A histidine wedged between two prolines marks the loop at the center of this site on amicyanin, a small copper-binding protein, here from Nocardiaceae. The binder was a nanobody, and a script chose its swaps, each round building on the best version so far, the working design. Nothing was measured in a lab: all structures and outcomes were computed.

The target: MKALGLLAALSITLAATACSTSTTPAAPAEPAAENQVTVADRMFTPQSLTITAGETVTWVFADRAMAHNVVADDKSFRSELMQSGQFTHTFDTAGTYTYHCTPHPDMTATIIVEP

The starting nanobody: QVQLQESGGGLVQPGGSLRLSCAASGSIFKLWSAGWYRQDPGKGRELVALIINEDEKFYAGSVKGRFTISRDNAKNTVYLEMSSLKPEDTAVYYCNAFLRLRSGGYESFWGQGTQVTVSS

A model of the two together, with the target as the first chain:
Amino acid sequence: MKALGLLAALSITLAATACSTSTTPAAPAEPAAENQVTVADRMFTPQSLTITAGETVTWVFADRAMAHNVVADDKSFRSELMQSGQFTHTFDTAGTYTYHCTPHPDMTATIIVEP
Amino acid sequence: QVQLQESGGGLVQPGGSLRLSCAASGSIFKLWSAGWYRQDPGKGRELVALIINEDEKFYAGSVKGRFTISRDNAKNTVYLEMSSLKPEDTAVYYCNAFLRLRSGGYESFWGQGTQVTVSS
């Protein structure tokens, strides 16, 4: 009576796993801090920011080579000249607010305030 | 053609004083803003002082209280008065200015640099 055993030759599955493709599909840039503008490299980043009336914008100065300021074209807000640190302004009224850096006339940006 | 020309650099003893000048020439309407920058060997240029007008100036922490920036609008010239000079102030000093041109618009210009050497 019956029966011989078996040895199954099992295919080696190389789990080439671990190449965690660091391509996280959502290589999401770190979310920009909400209502934040970076001041560096003769640029405001982002150059256009949309907020809701009553919200506060924070400008973060991060330029060791230059000094900048934040000056509303309508003169409603103005920072000192800074290389580092922060400036904040609260926008209570809906509208479009253009602003610039005084020493660098090519540095311009906009805050859009929605009701 | 627009040019910036620096002058006033030289060799000075520690504790001494120098006055740098930066004169803008050519078809310019207005000197808008200007700054003095310096470059240590092997490093990038760094801001020393910036002027927009007599009420709007900036100084790097390392020179505050020792250096004074000023401008003469009639001459389109920017000055850096340097006092209590230290060996670490040794560098090439460059003028940078934003100029409103007669053709319109603004442009940024650099001078050629002037050497300041503070040594005993």

Numbering runs straight along each chain, with no antibody scheme. The histidine was the target's H104, in a loop from T102 to D106. The binder's W32 and S33 in CDR1 hydrogen-bonded to that loop's backbone, and F98 and Y106 in CDR3 lay against its P105. In CDR2, L50, I52 and F58 covered the target's L81, while E56 formed a salt bridge with its R78.

The first round combined K30→I in CDR1 with Y106→W in CDR3, and the binder was predicted to bind no differently. Position 30 had no steady contact either way. The larger ring at 106 kept the target's P105 and reached D106, but the pair was not adopted.

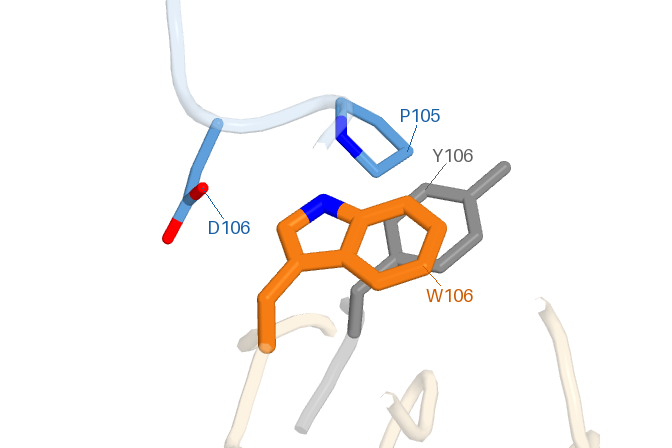
Y106→W beside the target's P105 and D106, with the old side chain gray, the new one orange and target residues blue. Dashes in these pictures mark polar contacts in a single prediction; the description keeps to bonds found in a majority of the models.

Next came F29→S in CDR1, which was beneficial for predicted binding and entered the working design. Neither side chain had a steady hold on the target, so the effect was presumably indirect. The pose shifted: the binder's framework residue Y37 settled on the target's M66 and hydrogen-bonded to the backbone of A67, and W32 reached P103. The binder's L47 let go of M66, and its F58 left A67 and Q83.

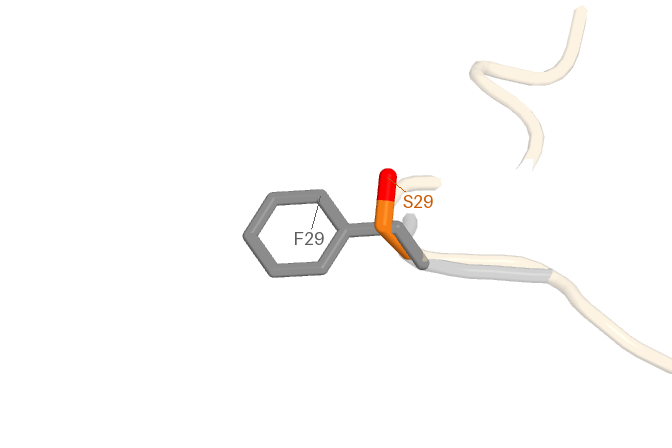
F29→S, with the old binder laid onto the new pose and no target residue close enough to draw.

Think of the following pair, S33→I and F98→L, as a large downgrade to modelled binding. Isoleucine has no hydroxyl, and the hydrogen bond from position 33 to the target's P103 backbone vanished. Where F98 had spanned the target's R42, H104, P105 and D106, leucine touched only P105. The pose moved and W32 came off the loop, though the blame could not be divided between the swaps.

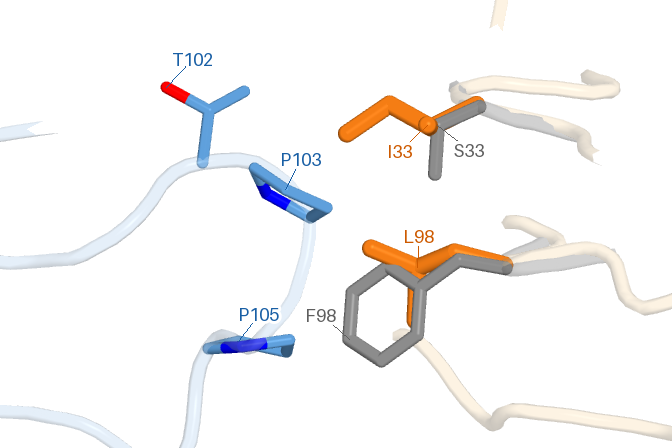
S33→I and F98→L near the target's T102, P103 and P105, with the old binder laid onto the new pose.

As a result of N96→D and E107→K, both in CDR3, much predicted affinity was lost. N96 had only grazed the target's M66, and E107 its R42, and neither replacement made steady contact. The binder's Y37 also lost M66 and A67. Lysine near an arginine may have been repelled, or aspartate may have sat poorly beside a methionine.

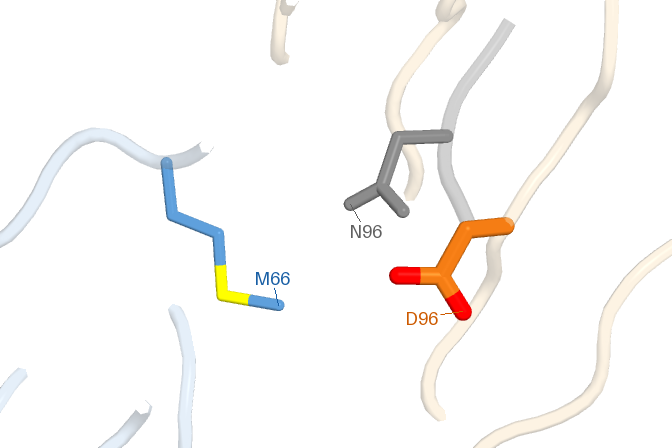
N96→D near the target's M66.

The I52→L variant, in CDR2, was computed to reduce affinity. Both side chains lay against the target's T102 and P103, but the binder's W32 lost touch with P103. Moving the side chain's branch point may have unsettled the local fit.

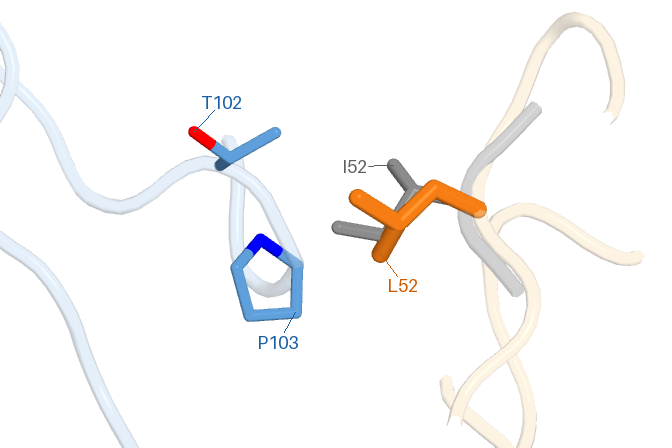
I52→L beside the target's T102 and P103.

With S33→N in place, predicted binding fell sharply. Serine had been tucked against the target's P103 and bonded to its backbone, whereas the variant could not be placed with any confidence. Asparagine can hydrogen-bond too, so its extra bulk was a likely problem.

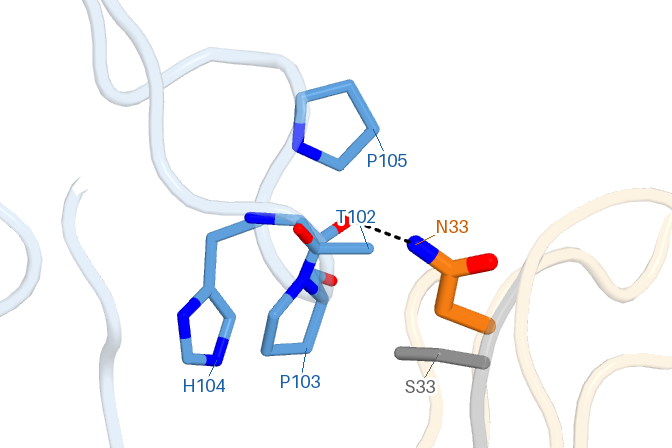
S33→N near the target's loop from T102 to P105.

L50→M made the binder a far poorer partner in the model. The branched leucine had bridged the target's L81 and P103, while the more flexible methionine kept P103 but traded L81 for A67. The framework suffered too, as Y37 lost M66 and A67, and R45 lost its backbone hydrogen bond to the target's Q83. Being hydrophobic was apparently not enough here.

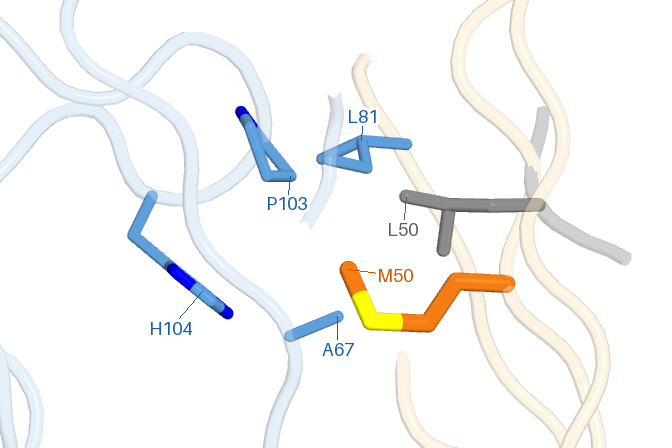
L50→M among the target's A67, L81, P103 and H104.

For predicted binding, I52→H with F98→Y was neutral. Both kept their predecessors' packing and added hydrogen bonds, histidine to the target's T102 and tyrosine to its R42 and D106. Such bonds may only repay the cost of taking polar groups out of water. The working design stayed as it was.

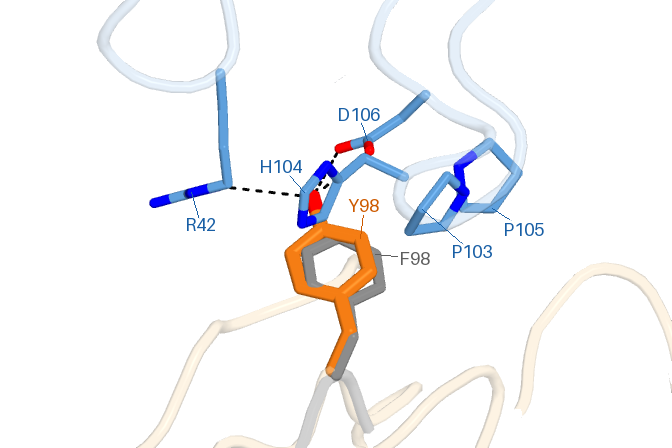
F98→Y with the target's R42 and its loop from P103 to D106.

S33→R amounted to a steep downgrade in expected binding. In place of serine's close fit on the target's P103, there was no reliable model of the complex. A long, charged side chain probably had no room so near the loop's backbone.

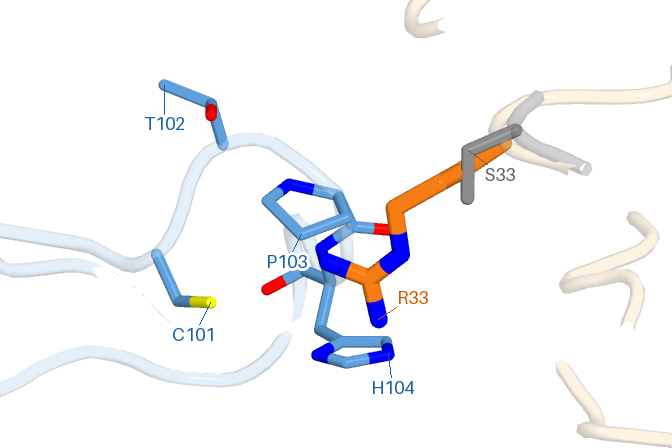
S33→R near the target's C101, T102, P103 and H104, with the variant laid onto the earlier pose.

Y106→I cost the binder predicted affinity. Isoleucine still touched the target's P105, as tyrosine had, but the binder's W32 slipped off P103. Aromatic faces stack well on proline rings, and a branched aliphatic chain was probably a poorer substitute.

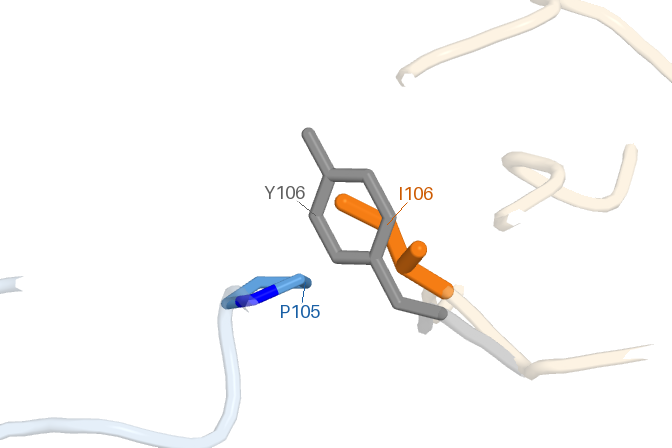
Y106→I at the target's P105, with the old binder laid onto the new pose.

The variant carrying I52→S and, in CDR3, S108→D was affinity-enhancing in the prediction and became the working design. S108 had only brushed the target's R42 and M66, whereas aspartate formed a salt bridge with the first and rested against the second. Serine at 52 gave up most of isoleucine's contact, and the binder's F58 picked up T102. W32 lost its bond to T102 and its contact with P103. The charge pairing was an appealing explanation, but neither swap was tested alone.

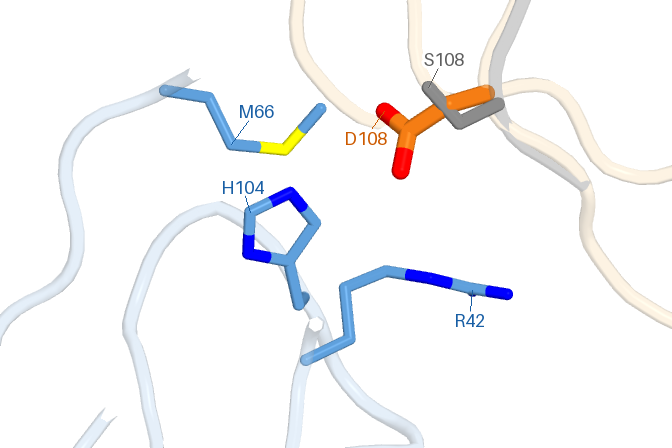
S108→D with the target's R42, M66 and H104.

With N53→Q and F98→D in place, modelled binding stayed level, and neither was kept. Position 53, in CDR2, had no steady contact before or after. Aspartate at 98 traded the ring's packing on the target's R42, H104 and P105 for a salt bridge with R42, which perhaps made up the difference. The binder's D108 also left M66.

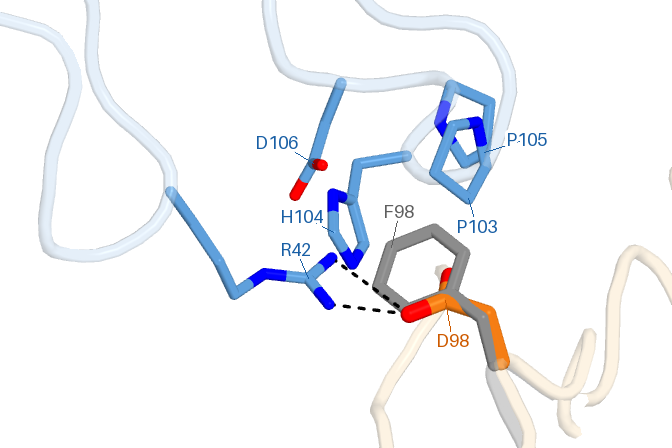
F98→D with the target's R42 and its loop from P103 to D106.

F58→L together with Y106→F was predicted to make the binder hold on far less well. At 58, leucine kept the target's L81 but exchanged T102 for A67, while phenylalanine at 106 stayed on P105. The pose shifted, taking Y37 off the target's M66 and A67 and breaking the bond from R45 to Q83. The contacts pointed more toward position 58, without proving it.

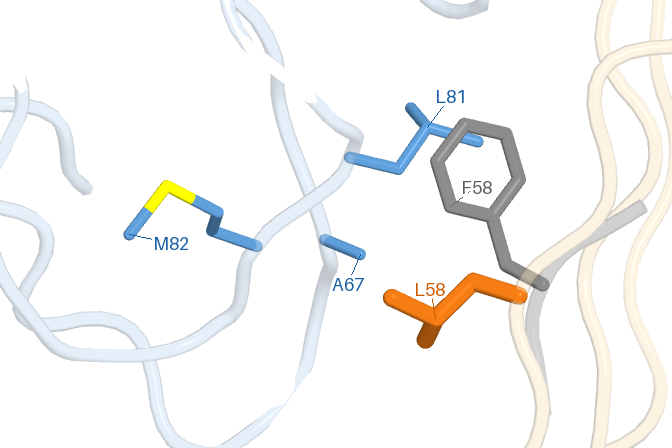
F58→L near the target's A67, L81 and M82, with the old binder laid onto the new pose.

F98→H with Y106→W proved beneficial for computed binding, and both joined the working design. Histidine gave up the target's R42, kept H104 and P105, and hydrogen-bonded to D106. Tryptophan extended from P105 to D106. The binder's D108 now packed against R42, and its W110 reached A65. Y106→W had brought no gain alongside K30→I, which hinted at a role for histidine, though the surrounding design had changed since then.

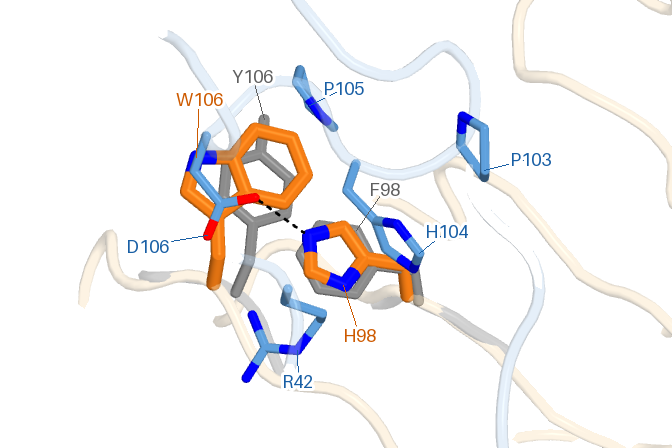
F98→H and Y106→W with the target's R42 and its loop from P103 to D106.

Count L50→F with W106→V as a major downgrade to predicted binding. Phenylalanine added the target's T102 to leucine's L81 and P103, but may have crowded its neighbors: the binder's S33 lost P103 entirely, and F58 lost T102. Valine kept P105 and gained a backbone hydrogen bond to R42, yet no longer covered D106. Either swap could have done the damage.

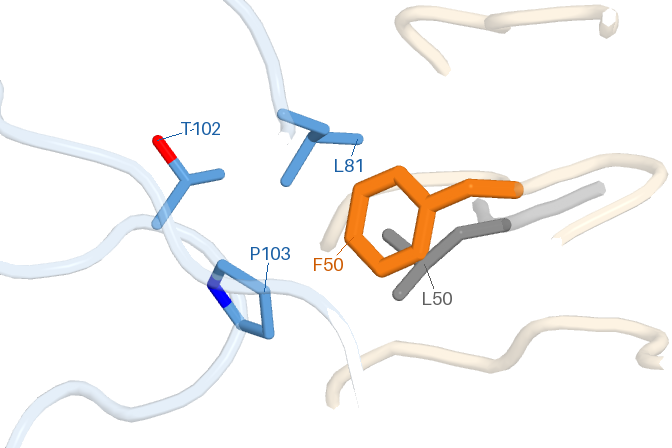
L50→F beside the target's L81, T102 and P103.

As a result of W32→F, expected affinity was neither gained nor lost. The smaller ring kept the target's P105 and also touched P103, suggesting that either aromatic could serve. The working design retained tryptophan.

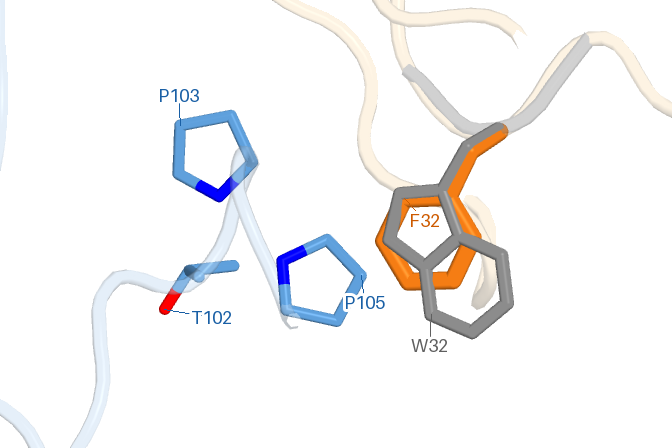
W32→F near the target's T102, P103 and P105.

The S52→Y and D108→G variant was strongly affinity-reducing in the model. Tyrosine pressed on the target's L81 and T102, where serine had hardly reached T102. Glycine removed the acidic side chain that had lain against R42 and M66. The binder's E56 also lost its salt bridge to R78, R45 its backbone bond to R64, and L47 its contact with L81. Crowding at 52, the gap at 108, or both could have been responsible.

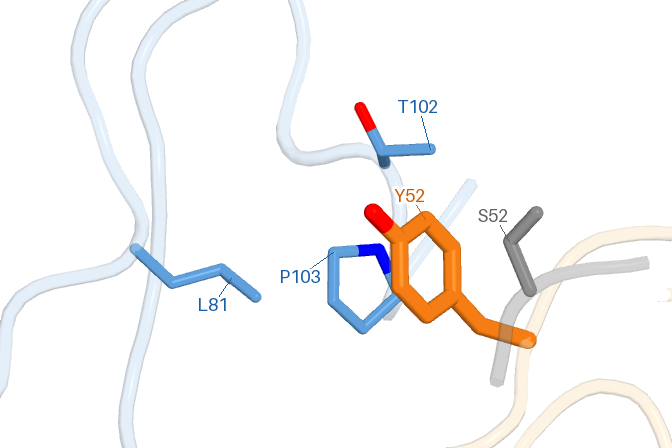
S52→Y beside the target's L81, T102 and P103.

The best design overall carried F29→S, I52→S, F98→H, Y106→W and S108→D. Its interface was confidently modelled, and it was predicted to bind far better than the start.

Its sequence: QVQLQESGGGLVQPGGSLRLSCAASGSISKLWSAGWYRQDPGKGRELVALISNEDEKFYAGSVKGRFTISRDNAKNTVYLEMSSLKPEDTAVYYCNAHLRLRSGGWEDFWGQGTQVTVSS

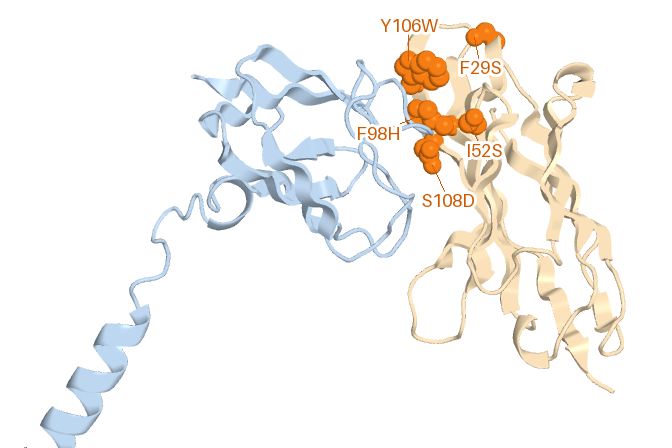
The whole final complex, target pale blue and binder pale orange, with side chains that differ from the start as orange spheres.

On this target, the predictions favor a small serine at binder position 33, bonded to the backbone of the target's P103, and aromatic rings at 32 and 106 against its P105. They favor leucine at 50 and phenylalanine at 58 over the target's L81. Position 98 tolerates several chemistries, with histidine reaching the target's D106 in the best design. Aspartate at 108 beside the target's R42, and serine at 52, are favored as a pair. Around these sit the binder's E56 on R78 and its framework residues Y37, R45, L47 and W110 on the target's R64 to A67 stretch, L81 and Q83, in a pose that came with serine at 29.

The predictions argue against larger side chains at 33, replacing L50, and small aliphatic residues at 106. They also warn against swaps that pull Y37 off the target, and against assuming that extra contacts will raise predicted affinity.